# Substitutions in a minibinder against TsaE

The target is the tRNA threonylcarbamoyladenosine biosynthesis protein TsaE from unclassified Candidatus Arthromitus: MKDILKINNINETINIGKLIGKNLNKSITIALDGDIGCGKTQLTKGIALGLNIKDNITSPTFNLINEYYDGTLPLYHFDVYRLNSIDELFLIGFDDYIKSDGVRIIEWASNVKEALPLDTNFINIFKLPSNNNERIIEFNFNNEYEDILTKILNDFKKEI

The starting binder has 70 residues: LTLKDLIYYYLIKAYLQNPNGSEQKIINMAKAEMEDDDDVDEEDVEEFKSSKTSKLKKFLKEVIDFYSNQ

The two are predicted to dock like this:
Amino acid sequence: MKDILKINNINETINIGKLIGKNLNKSITIALDGDIGCGKTQLTKGIALGLNIKDNITSPTFNLINEYYDGTLPLYHFDVYRLNSIDELFLIGFDDYIKSDGVRIIEWASNVKEALPLDTNFINIFKLPSNNNERIIEFNFNNEYEDILTKILNDFKKEI
Amino acid sequence: LTLKDLIYYYLIKAYLQNPNGSEQKIINMAKAEMEDDDDVDEEDVEEFKSSKTSKLKKFLKEVIDFYSNQ
């Protein structure tokens, strides 16, 4: 399922993330891509809020992964922007995280496309040249998650 | 989503897929991708396809300038 949303400000990025987290009830892998400053970490903060995670979310740009266990599902937050080789990813046990229950969010996932599971869902965030606050968020979700995505998008549209 | 938002979105995608392509090639790719998208209204597709080339090149120049400075 492919769909797109207009985002007018950072609060809307956090809100769509919150709706995602609230509706997740099973394990998922989300590849999250977009240019620097597009809102990837803010979307992840929203998802964590929707999962009822209390900890502050920061991007693990230097340590590759942060883990959060205090919500409704475990959250595994990866940032592979600085990855030097795919071997570094496997040394931290990426295969084990893929097999674990929980939500996996991988920032800069295009850097490790060959390591992504086949059931990976994609979110891309595009900055718009016309306005510094505006974004388009593109969703490419597997058939297994289409009902969840449809509910999330409908609920978001009702709020705006 | 306005038509302008959709035009930017498809121009951005086309540019990122072929950053060294001519402006006309990138515009033609963006039009083809919007036309193939079943979720886009036919009215918006027709408005994009009928837009003046000079207007679309102006939008594309904004996209190129924005993304090449990243």

The site on TsaE is a stretch of strands and adjoining loops. Target I4, F126, P129 and I136 offer nonpolar surface, flanked by the charged K2, K6, E134 and E138. The binder meets it with its N-terminus, helix 1, helix 4 and C-terminal loop.

Every structure and binding effect here is computed, not measured. Each round modifies the template, meaning the best design so far.

## Round 1: L1→R/D37→L

Binder L1, at the N-terminus, rests against target I4, K6 and I136, while binder D37, in a loop, only grazes target K2. Predicted binding by the variant trails the template's by a wide margin. No reliable pose emerges. Arginine may be too polar for that patch, but either substitution could be responsible, and both are dropped.

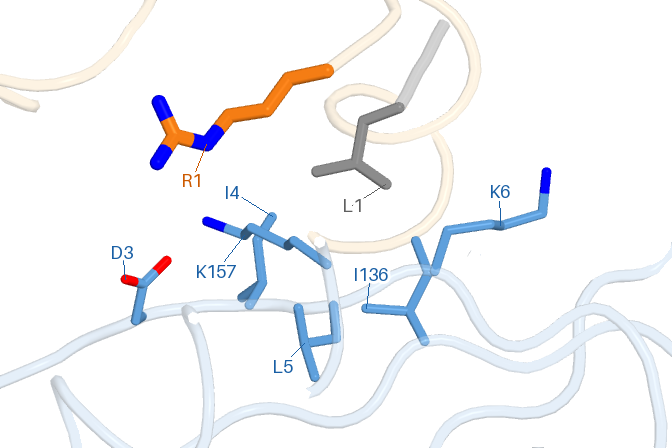
L1→R laid onto the earlier design's pose, with the old side chain gray, the new one orange and target residues, including I4, K6 and I136, blue. Here and below, any dashes link polar atoms that lie close in one sampled model; a bond that most other predictions lack is treated as absent in the text.

## Round 2: Q17→N

Binder Q17 sits in helix 1 without a lasting target contact. The prediction flags Q17→N as a possible no-op for affinity. The shorter amide makes no stable contact either, which probably explains the indifference. The template keeps Q17.

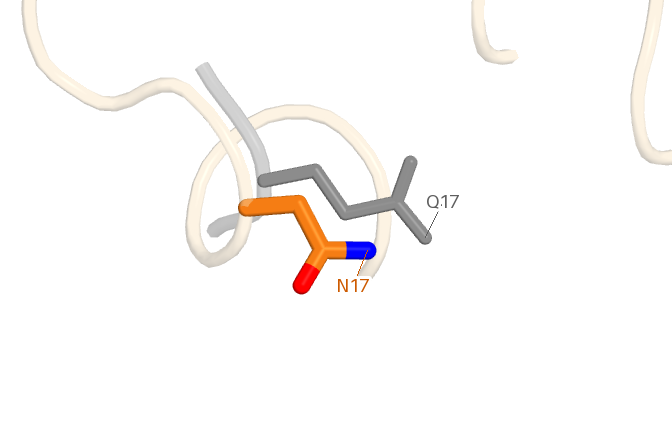
Q17→N, with no target residue near enough to draw.

## Round 3: D5→S/I12→M

Both positions are in helix 1. Binder D5 forms a salt bridge with target K6 near the like-charged E134, and binder I12 leans on target F126. With D5→S/I12→M, the modelled binder appears to bind less tightly. Its placement is too uncertain to read contacts from. Losing the charge or swapping in a more flexible hydrophobe could each cost something, and neither is kept.

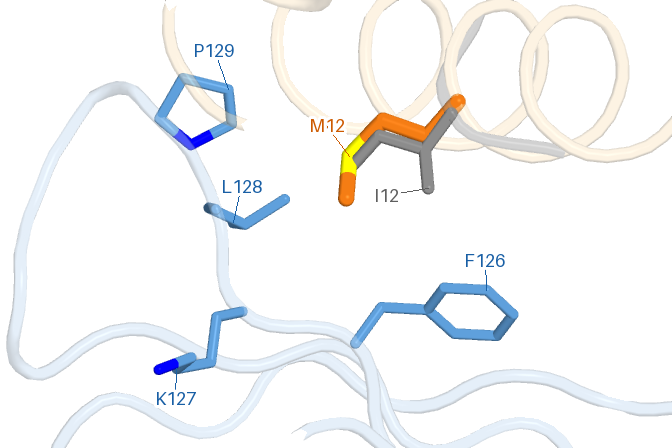
I12→M beside target F126, K127, L128 and P129.

## Round 4: F66→V

Binder F66, in helix 4, lies against target K127 and P129. According to the prediction, F66→V makes the binder far better at holding the target.

Valine touches the same residues. Elsewhere, binder E62 now reaches target P129, and binder Y8 leaves target S130. A plausible reading is that the ring is bulkier than this spot needs, and a compact hydrophobe lets helix 4 settle against the target loop. This variant becomes the template.

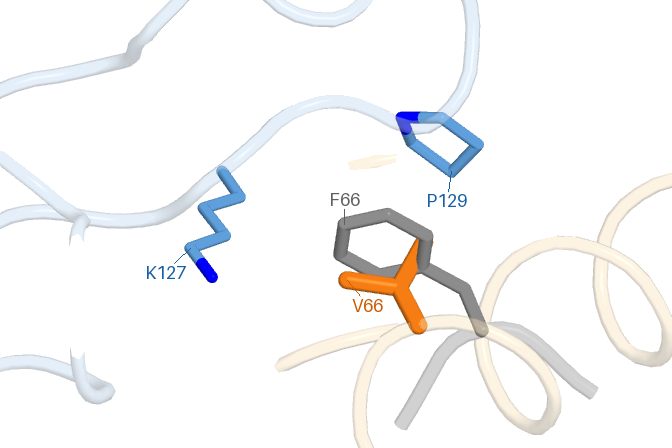
F66→V next to target K127 and P129.

## Round 5: Y9→K

Binder Y9, in helix 1, contacts target I4, F126, I136 and E138, and hydrogen-bonds to E138. Computed binding by the Y9→K variant falls short of the template's. Lysine still meets target F126 and I136 and forms a salt bridge with E138, but loses I4. The ion pair apparently cannot replace the fit of a broad aromatic ring, so Y9 stays.

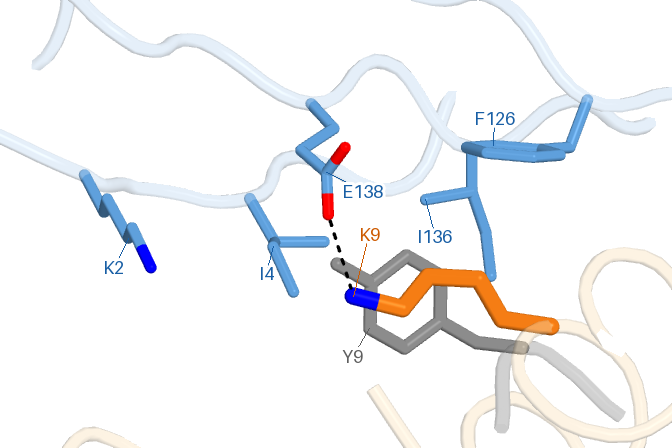
Y9→K among target I4, F126, I136 and E138.

## Round 6: E43→D

Binder E43 is in helix 3 and has no consistent partner on the target. E43→D is flagged as possibly neutral for predicted affinity. Aspartate keeps the charge and also finds no partner, so the interface presumably sees little difference. The template is unchanged.

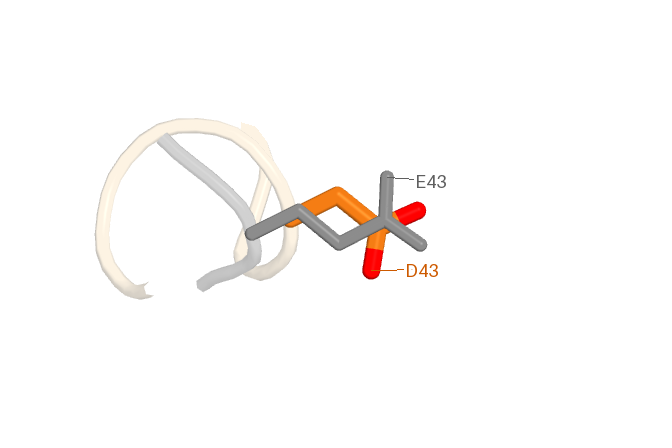
E43→D, with no target residue within drawing distance.

## Round 7: I12→L

Binder I12 sits against target F126 from helix 1. With I12→L, the binder is predicted to bind much less tightly. Leucine still touches target F126, so the contacts don't explain the drop. The two side chains are isomers, which suggests that isoleucine's branching close to the backbone matters to the fit. I12 is retained.

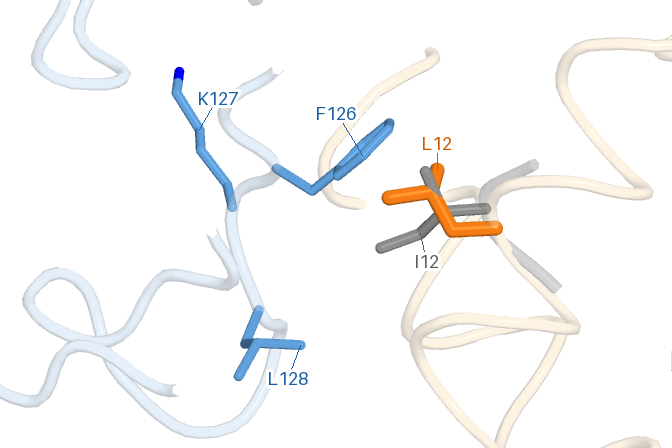
I12→L near target F126, K127 and L128.

## Round 8: D5→Y/Y8→F

In the template's helix 1, D5 pairs with target K6, and Y8 lies on target L128 and P129. According to the prediction, D5→Y/Y8→F makes the binder worse at holding the target.

Binder Y5 touches target K6 and L128 and hydrogen-bonds to E134, while binder F8 keeps its predecessor's partners. The salt bridge is gone, and binder L1 loses target I136. Those losses may outweigh the gains, though removing the hydroxyl at position 8 could also contribute. Both substitutions are discarded.

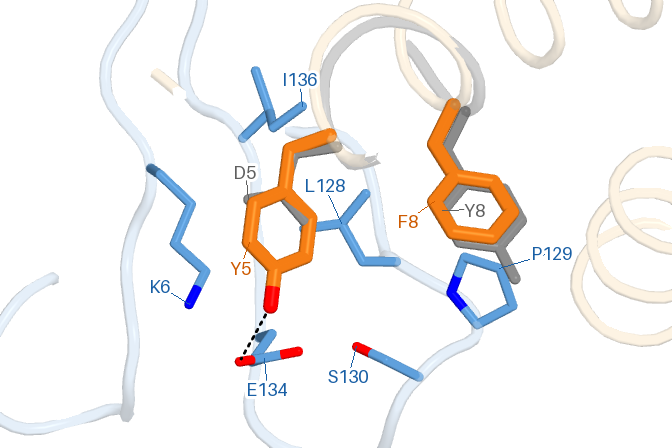
D5→Y/Y8→F with target K6, L128, P129 and E134.

## Round 9: K13→M

Binder K13, in helix 1, forms a salt bridge with target E138 while sitting near the positive target K2. Predicted binding by the K13→M variant lags far behind the template's. Methionine rests on target F126 but cannot pair with the acid. The salt bridge seems worth much more than added nonpolar contact or relief from repulsion, and K13 stays.

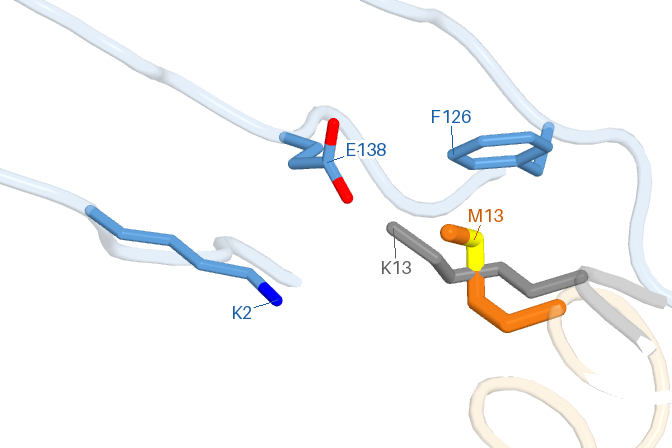
K13→M alongside target K2, F126 and E138.

## Round 10: L6→K/Y15→V

In helix 1, binder L6 just brushes target I4, and binder Y15 has no persistent target contact. The prediction flags a possible affinity loss. Neither new residue engages the target steadily, so the contacts offer little explanation. Either substitution might disturb the binder's own packing or helix stability. The pair is not carried forward.

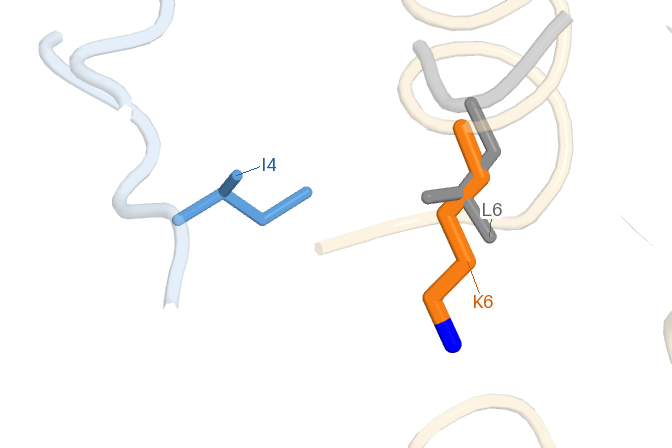
L6→K near target I4.

## Round 11: E62→D

Binder E62, in helix 4, touches target P129. With E62→D, the modelled binder appears to bind about as tightly. Aspartate still reaches that proline, suggesting the extra length is unnecessary. Binder Q70 loses its hydrogen bond and packing with target D35 at no evident cost. The template keeps E62.

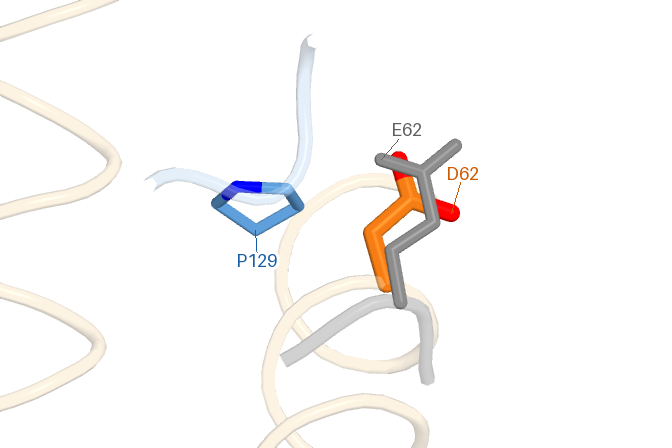
E62→D beside target P129.

## Round 12: D5→L

Binder D5, the helix 1 salt-bridge partner of target K6, now changes alone. According to the prediction, D5→L weakens the binder's hold. Leucine contacts target K6, L128 and I136, but binder L1 loses target I136 and binder Q70 loses its hydrogen bond to target D35. As with tyrosine in round 8, the likely costs are the missing charge and crowding of binder L1. D5 stays.

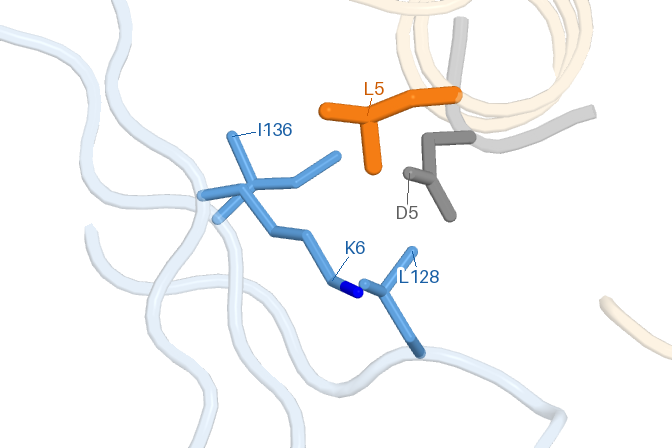
D5→L with target K6, L128 and I136.

## Round 13: Y9→Q

Binder Y9 spans target I4, F126 and I136 while hydrogen-bonding to E138. Computed binding by the Y9→Q variant is far below the template's. Glutamine preserves a hydrogen bond to target E138 and contact with F126 and I136, but misses I4. Satisfying the acid seems insufficient without the ring, and the substitution is dropped.

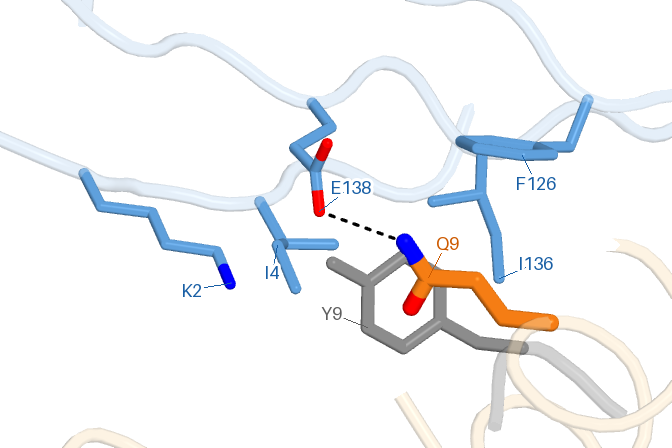
Y9→Q facing target I4, F126, I136 and E138.

## Round 14: E62→M

Binder E62, resting on target P129, is exchanged for an uncharged side chain. The computed flag is a possible no-op for affinity. Methionine keeps the proline contact, while binder Q70 loses its hydrogen bond to target D35. Charge at position 62 looks unimportant, reasonably so opposite a proline. The template stands.

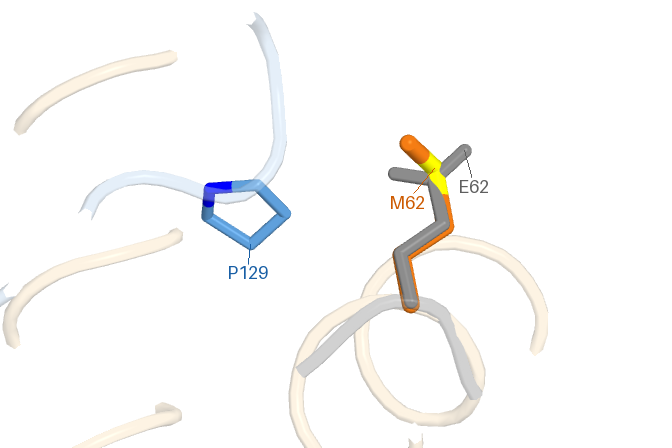
E62→M next to target P129.

## Round 15: S68→P

Binder S68 lies in the C-terminal loop and makes no sustained target contact. With S68→P, the binder is predicted to bind more tightly.

Proline has no steady partner either, and binder Q70 lets go of target D35, so the contacts don't account for the gain. Proline restricts the backbone and may steady neighbouring binder Y67, which hydrogen-bonds to the backbone of target K127. P68 joins V66 in the template.

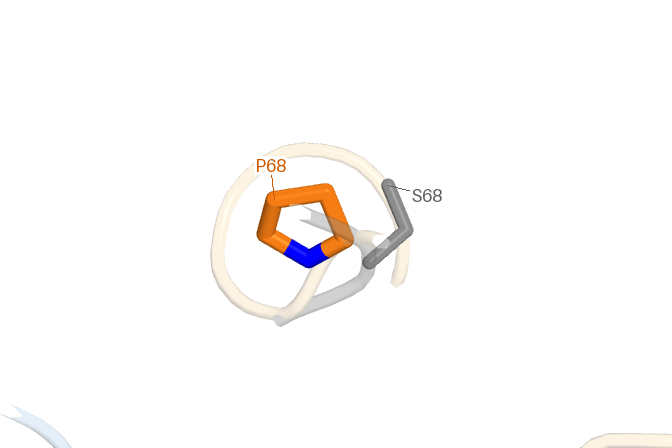
S68→P, with no target residue close enough to show.

## Round 16: Y9→E

Binder Y9, which covers the nonpolar strand surface and hydrogen-bonds to target E138, becomes an acid. According to the prediction, Y9→E makes the binder far worse at holding the target. Glutamate still touches target I4, F126 and I136, but puts a negative charge beside E138. Repulsion probably compounds the loss of the ring and hydrogen bond. Y9 is retained.

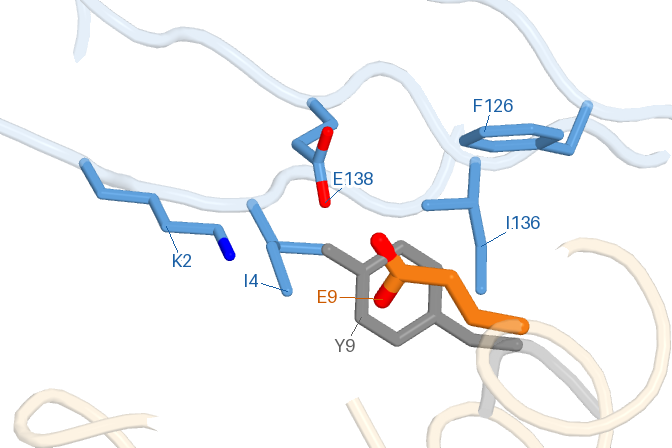
Y9→E amid target I4, F126, I136 and E138.

## Round 17: D5→E/S51→E

Binder D5 pairs with target K6 close to E134, while binder S51 is a loop residue without a regular target contact. Predicted binding by the double variant trails the template's. Binder E5 keeps both the salt bridge and the acidic neighbour, and binder E51 gains no partner, leaving the loss unexplained by contacts. The longer acid may fit less well, or the loop may suffer. Neither is kept.

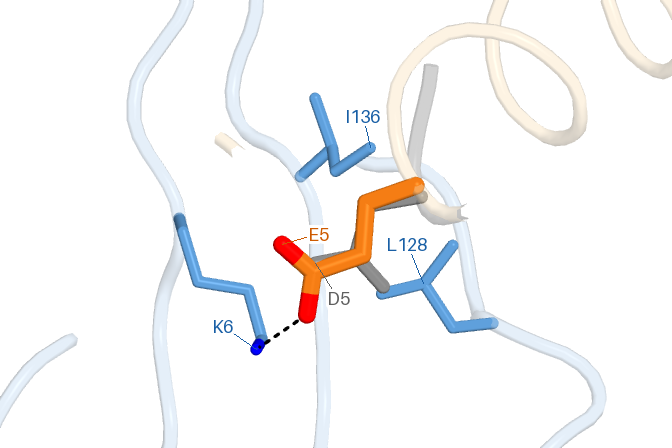
D5→E near target K6, L128 and I136.

## Round 18: L1→M/E62→D

Binder L1 lies on target I4, K6 and I136, and binder E62 on target P129. The prediction flags a possible affinity gain.

Methionine keeps leucine's partners and adds target L5, while binder D62 stays on the proline. Since E62→D alone is about neutral in round 11, methionine's flexible reach along the strand is the likelier cause, though that comparison uses an earlier template. Both substitutions enter the template.

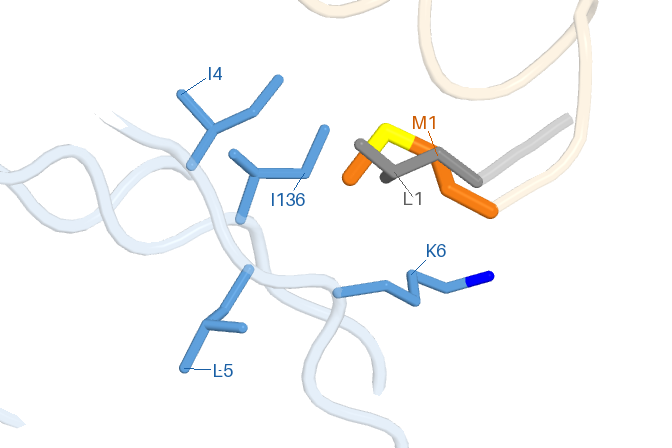
L1→M against target I4, L5, K6 and I136.

## Round 19: Y8→L/D62→S

Binder Y8, in helix 1, covers target L128 and P129, and binder D62, in helix 4, touches the same proline. With Y8→L/D62→S, the modelled binder appears to bind less tightly. Both new residues reach target P129, but position 8 loses target L128. Given the earlier tolerance at position 62, the missing ring is a plausible cause, although serine is not tested alone. The template is unchanged.

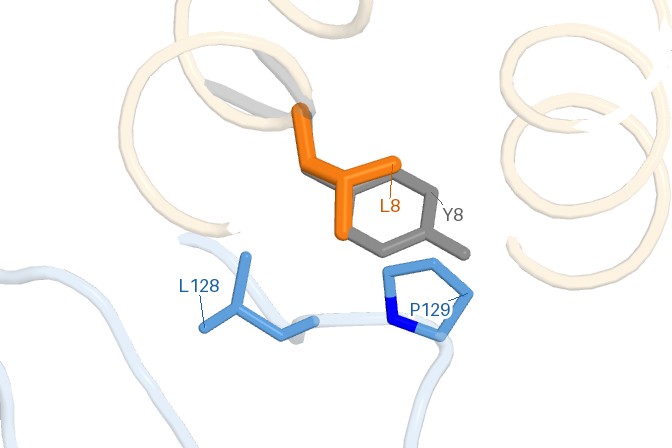
Y8→L beside target L128 and P129.

## The final design: L1→M/E62→D/F66→V/S68→P

The best design comes from round 18. It is predicted to bind far better than the start, with a confidently modelled interface.

Its sequence is: MTLKDLIYYYLIKAYLQNPNGSEQKIINMAKAEMEDDDDVDEEDVEEFKSSKTSKLKKFLKDVIDVYPNQ

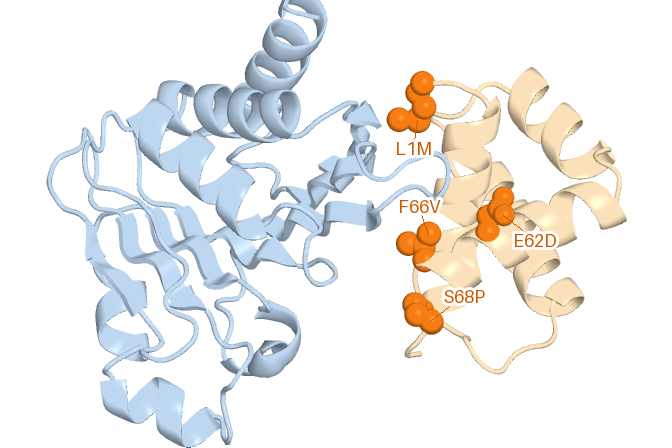
The whole final complex, with the target pale blue, the binder pale orange and side chains that differ from the start as orange spheres.

## What this target wants from a binder

The predictions favor an interface carried by helix 1. Binder Y9 lays a ring across target I4, F126 and I136 and hydrogen-bonds to E138, while binder K13 gives that acid a positive partner. Binder I12 supplies a beta-branched hydrophobe for target F126, and binder D5 a short acid for target K6. An aromatic at binder position 8, over target L128 and P129, also looks useful, though the evidence comes from paired substitutions.

Around that helix, the predictions favor compact valine at binder position 66, proline at 68 and probably a flexible hydrophobe such as methionine at 1. Positions 17, 43 and 62 tolerate the single substitutions tried.

They argue against replacing binder Y9 with a flexible polar or charged chain, trading the salt bridges of D5 or K13 for nonpolar contact, and assuming that leucine can stand in for I12.